# Fitting a helical minibinder to chorismate pyruvate-lyase

A methionine, with its long, flexible, nonpolar side chain, lies amid a largely helical patch of an archaeal chorismate pyruvate-lyase. That patch was the target of a 67-residue minibinder.

Target sequence: MKTLGELKDELELTPIQTMLLANTGSMTVLLEALFGPVSVQTESQKILDADSETARVLEISEGEAVNRRIVRLVAREQVLVHATSVAPLSRLNPEFKEDIMKRDIPIGRIMEAHRIESRREILGYDWQTAKARFAEIFSKPMDSIVLKRNYNIIHNQQPLINILEVFPYEMAK

Starting binder: MDKELERYFRAFAAPYDRVVRRYAGDPSGDALEEMRRSLEALGNAFVAALREYVKEKERSSSSSSSQ

The binder's first helix rested on target Pro15, Ile16, Thr18, Ala33 and Leu34. Its second crossed target Met19, Val29 and Leu30 and reached Lys8. All structures and binding effects here were computed, not measured.

Each mutant was compared with its parent, the best design up to that point. Residues belong to the binder unless assigned to the target.

## 1. Arg22→Lys + Phe46→Pro

Our calculations indicated that this pair strongly disfavored complex formation. Arg22 had hydrogen-bonded to the backbone of target Glu32, and Phe46 had grazed target Met19. The mutant had no reliable pose to inspect, but proline lacks a backbone NH and may have disrupted the second helix.

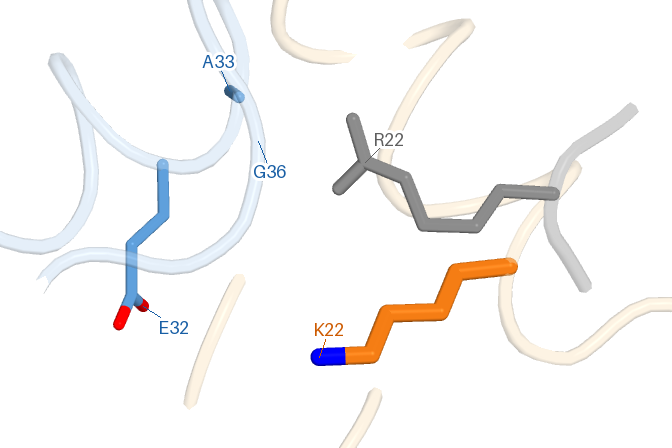
Arg22→Lys near target Glu32, Ala33 and Gly36, with the old side chain gray, the new one orange and target residues blue. Throughout, dashed lines are the polar contacts of just the one model drawn; the discussion ignores those that don't recur across predictions.

## 2. Val19→Glu + Arg37→Glu + Ala45→Ile

This mutant's engagement with the target likely faded sharply. Val19 had packed against target Ala33, Arg37 against target Val29, and Ala45 against target Met19 and Leu30. No dependable placement emerged. Acids on nonpolar surface and a branched side chain in alanine's space were both plausible liabilities.

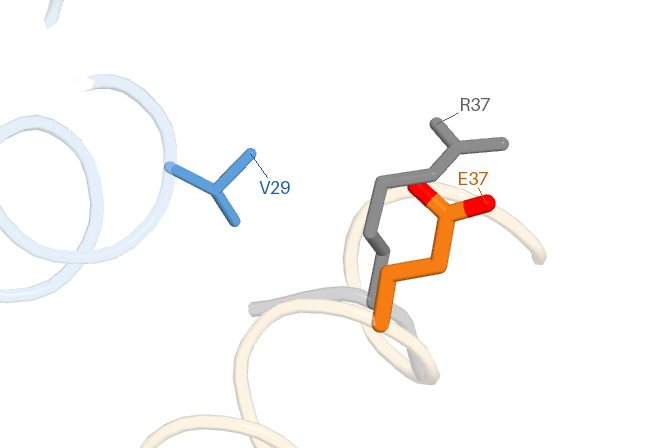
Arg37→Glu beside target Val29, with the mutant overlaid on the parent's pose.

## 3. Ala41→Asp + Phe46→His + Glu56→Lys

Together, these substitutions were a large predicted setback, leaving the binding pose uncertain. Aspartate brought charge to where Ala41 had touched target Val29, and histidine brought polarity near target Met19. Lysine reversed the charge that had formed a salt bridge with target Lys8. Any of these could have contributed.

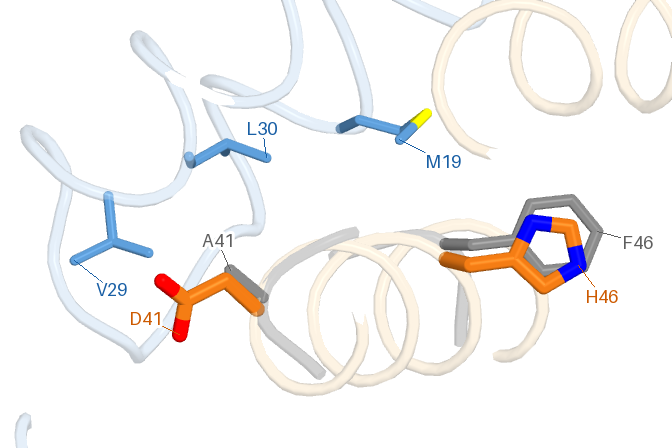
Phe46→His and Ala41→Asp overlaid on the parent's pose, with target Met19, Val29 and Leu30.

## 4. Leu42→Tyr + Ala45→Trp + Glu56→Trp

The calculations weighed heavily against this combination and yielded no trustworthy complex. Leu42 had rested on target Ala33 and Leu34, and Ala45 on target Met19 and Leu30, so aromatic rings may have overfilled these spaces. Tryptophan also could not reproduce Glu56's salt bridge.

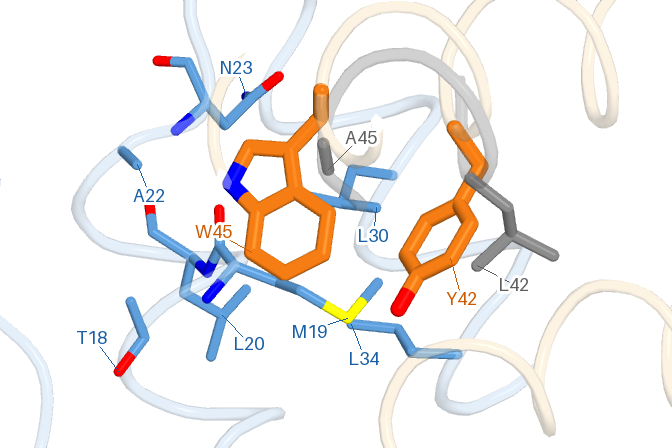
Ala45→Trp and Leu42→Tyr overlaid on the parent's pose, with target Thr18, Met19, Leu20, Ala22, Asn23, Leu30 and Leu34.

## 5. Leu42→Ile + Ala49→Ser

Engagement likely weakened with this pair. Isoleucine, which branches closer to the backbone than leucine, kept contact with target Ala33 but lost Leu34. Ser49 touched target Thr18 and Met19 as alanine had, though its hydroxyl may have been costly to bury.

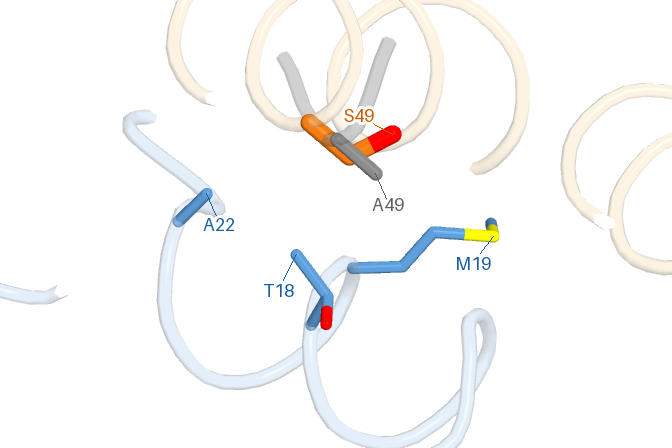
Ala49→Ser beside target Thr18, Met19 and Ala22.

## 6. Arg22→Lys + Leu42→Ser + Phe46→Leu

This set was a major setback for predicted binding, and the mutant could not be placed with confidence. Small, polar serine probably could not replace Leu42 against target Ala33 and Leu34. The other substitutions altered the hydrogen-bond donor to target Glu32 and removed the ring near target Met19.

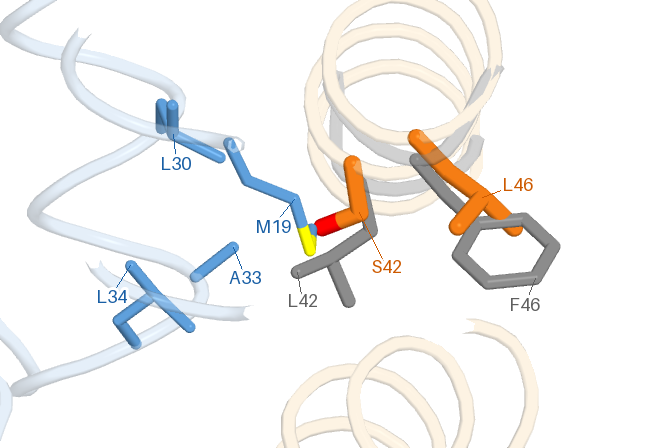
Leu42→Ser and Phe46→Leu with target Met19, Leu30, Ala33 and Leu34.

## 7. Ser38→Leu + Glu56→Asp

Our calculations indicated that this pair favored complex formation, and it became the parent. Ser38 had only brushed target Val29 and Ala33, whereas leucine packed against target Glu32 and Ala33. Asp56 retained the salt bridge to target Lys8. The added packing was the likelier benefit, although neither substitution was tested alone. Glu34 now lay near target Glu32, a potentially repulsive pairing.

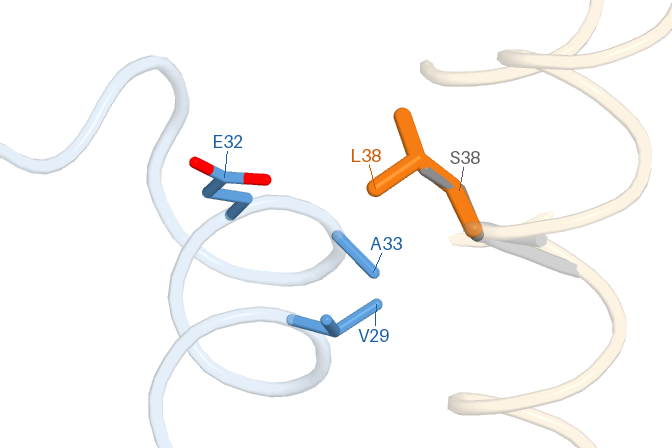
Ser38→Leu beside target Val29, Glu32 and Ala33.

## 8. Tyr8→Val + Arg18→Asn + Leu38→Arg

This mutant's engagement likely dropped steeply. Tyr8 had hydrogen-bonded to target Lys8 and packed on target Pro15 and Thr18, but valine reached only Pro15. Asn18 lost arginine's hydrogen bond to the backbone of target Leu34.

Arg38 preserved leucine's packing and added a salt bridge to target Glu32, while Glu34 paired with target Arg109. These new charge pairs apparently could not offset the losses along the first helix.

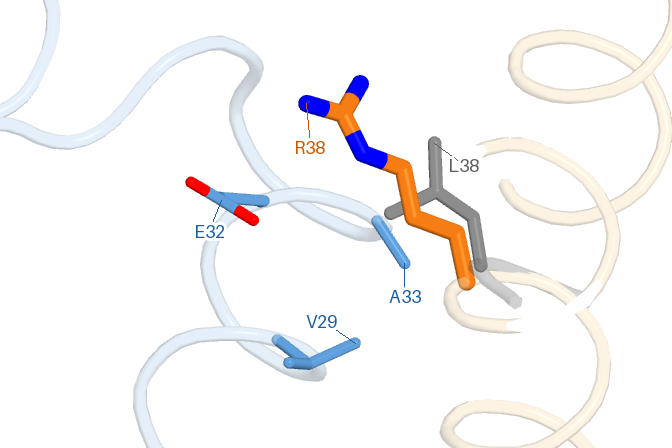
Leu38→Arg beside target Val29, Glu32 and Ala33.

## 9. Pro27→Ser + Glu58→Ala + Ser62→Gly

These changes were neutral for predicted binding, so the parent was retained. Position 27 lay in the connecting loop, and the others toward the end of the second helix. None touched the target consistently before or after.

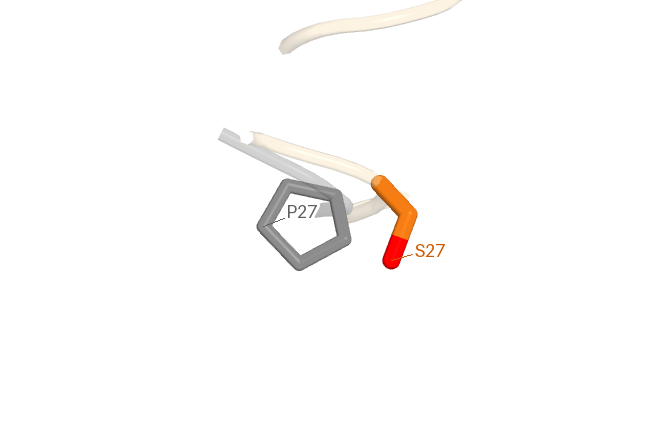
Pro27→Ser, with no target residue close enough to be drawn.

## 10. Pro15→Ala + Glu34→Arg + Glu58→Leu

In the calculations this combination favored complex formation, and it replaced the parent. Pro15 had packed on target Leu34, which alanine only skimmed, but removing a mid-helix proline may have steadied the first helix. Arg22 gained a hydrogen bond to the backbone of target Ala33, while Arg18 lost its bond to target Leu34.

Arg34 made no lasting contact but removed the negative charge near target Glu32. Position 58 stayed off the interface. Helix stability and relief of repulsion were both possible explanations, and this mutant could not separate them.

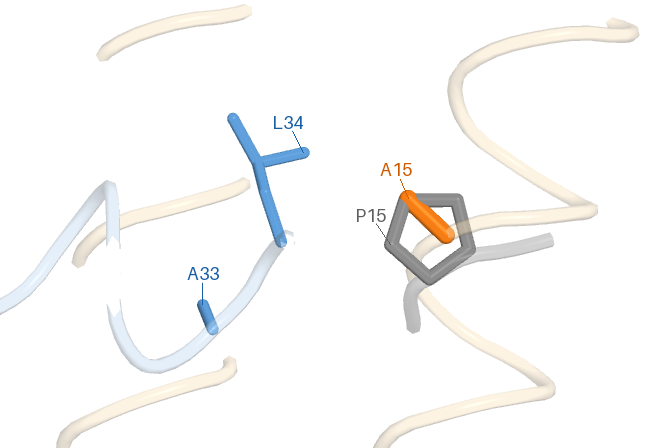
Pro15→Ala beside target Ala33 and Leu34.

## 11. Tyr16→Thr + Gly43→Lys

Engagement likely held steady, and the parent stayed. Neither position had a persistent target contact with either side chain, which probably explained the tolerance for such different sizes and charges.

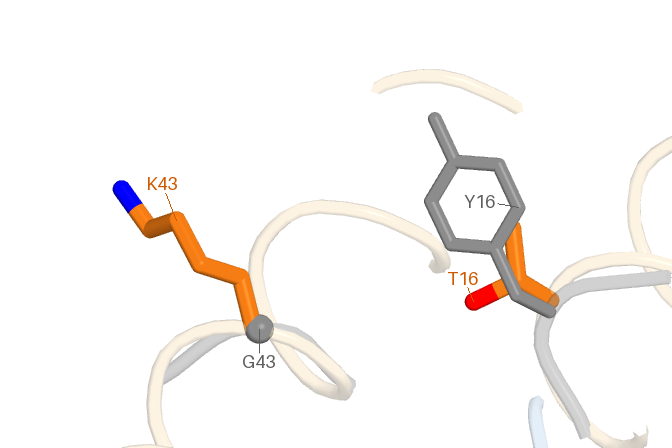
Tyr16→Thr and Gly43→Lys, with no target residue within drawing range.

## 12. Arg21→Glu + Phe46→His

This pair was a setback for predicted binding. In the current parent, Phe46 packed against target Met19. The smaller, more polar histidine made only glancing contact, and Phe12 now touched that methionine. Position 21 remained off the interface, making the loss of phenylalanine the more likely cause.

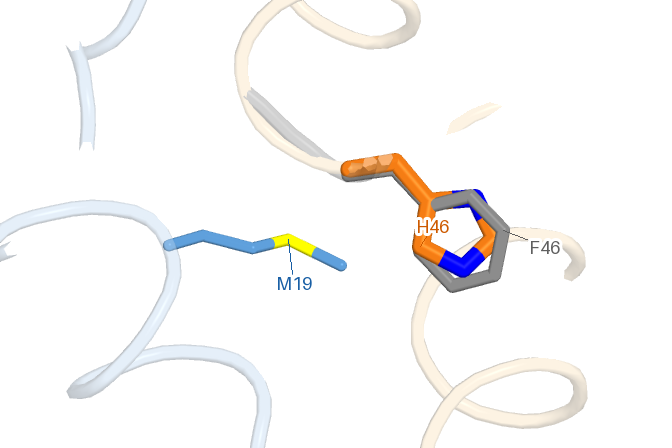
Phe46→His beside target Met19.

## 13. Ser61→Leu + Ser64→Pro

Our calculations indicated that these substitutions were neutral toward complex formation, and they were not kept. Both lay in the serine-rich end of the binder, without stable target contacts before or after. Arg59 stopped packing on target Gly5, at no evident cost.

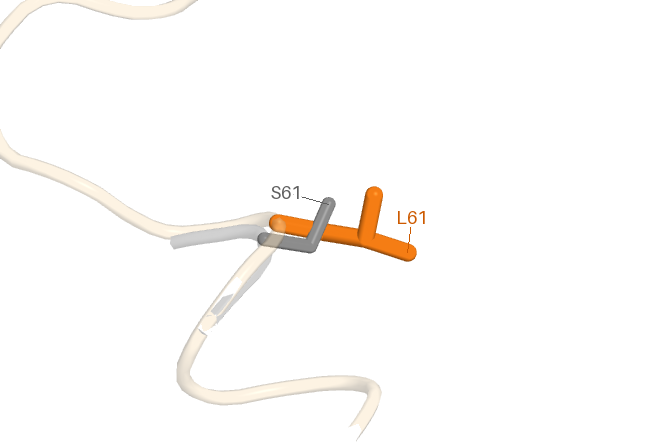
Ser61→Leu, with no target residue near enough to show.

## 14. Asp17→Arg + Phe46→His

Engagement likely faded with this mutant. Position 17 stayed clear of the target, while His46 again only grazed target Met19. Phe12 picked up contact with that methionine, and Ala11 lost target Ile16. A repeated decline with a different partner substitution strengthened the inference that Phe46 mattered.

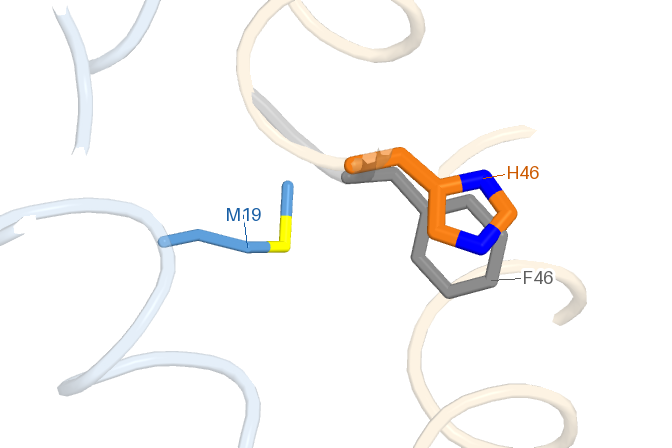
Phe46→His next to target Met19.

## 15. Glu6→Arg + Leu32→Ser + Arg59→Ser

This set made little difference to predicted binding and was not adopted. Positions 6 and 32 were away from the interface. Arg59, however, had packed on target Gly5, hydrogen-bonded to its backbone and formed a salt bridge with target Asp9. Serine lost all of this. The contacts did not explain the tolerance, though exposed polar interactions often contribute little because water competes for them.

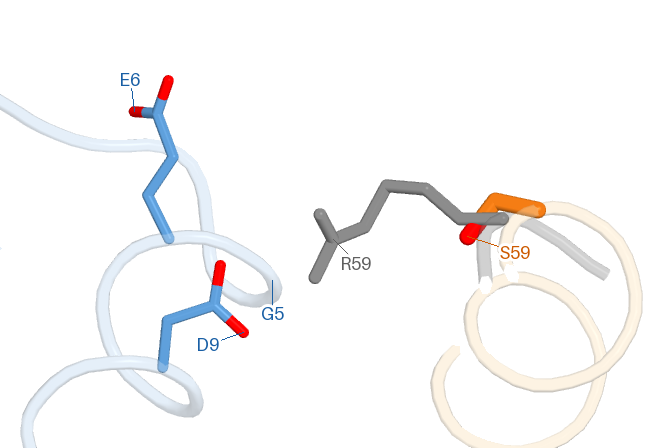
Arg59→Ser near target Gly5, Glu6 and Asp9.

## 16. Ala11→Gly + Ala15→Leu + Ala41→Pro

The calculations showed this combination strongly disfavoring complex formation. Gly11 lost alanine's packing on target Pro15 and Ile16. Leu15 reached target Ile16, Met19 and Leu34, and Pro41 still touched target Val29.

Elsewhere, Leu42 traded target Ala33 and Leu34 for Met19, Ala45 met target Asn23, Arg18 regained its hydrogen bond, and Arg59 lost its packing on target Gly5. This rearrangement suggested that the bulkier leucine, or the helix-destabilizing glycine and proline, had shifted the binder out of its fit.

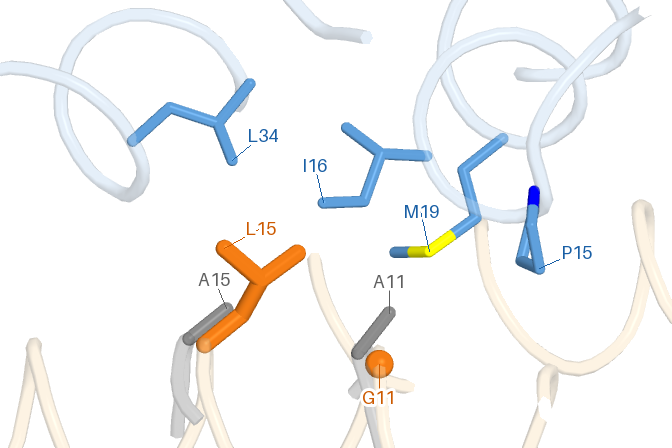
Ala15→Leu and Ala11→Gly with target Pro15, Ile16, Met19 and Leu34.

## The resulting design

Mutant 10 was the best overall, carrying Pro15→Ala + Glu34→Arg + Ser38→Leu + Glu56→Asp + Glu58→Leu. Its predicted binding far exceeded that of the starting design, with a confidently modelled interface.

Final binder: MDKELERYFRAFAAAYDRVVRRYAGDPSGDALERMRRLLEALGNAFVAALREYVKDKLRSSSSSSSQ

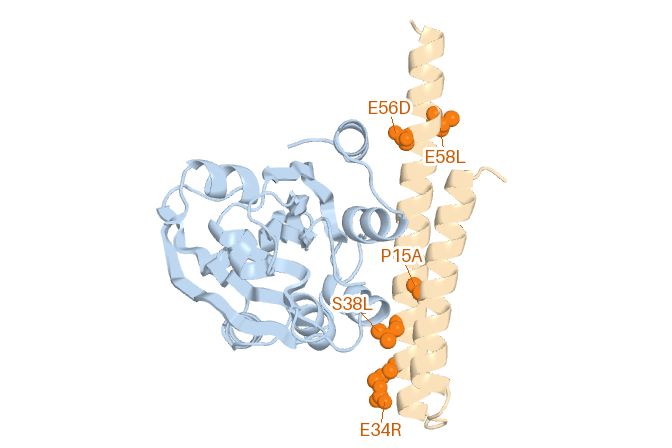
The final complex, with the target pale blue, the binder pale orange and side chains that differ from the start as orange spheres.

## What this target wants

The predictions favored close nonpolar packing from the second helix: Phe46 on target Met19, Leu42 on target Ala33 and Leu34, and Leu38 on target Glu32 and Ala33. Small alanines suited positions 41, 45 and 49, against target Val29, Leu30, Met19 and Thr18.

On the first helix, the favored arrangement placed Tyr8 and Ala11 over target Pro15, Val19 on target Ala33, and alanine at position 15. Arg22 donated hydrogen bonds to the target backbone at Glu32 and Ala33.

Peripheral charges were less decisive. Arg59 appeared dispensable, and the best design tolerated like charges, with Asp56 near target Asp9 and Arg37 near target Arg109.

The predictions argued against charged or polar groups on the nonpolar patch, bulk at the alanine positions, and new proline or glycine in the helices where they meet the target. Because substitutions always came in groups, these preferences remain inferences.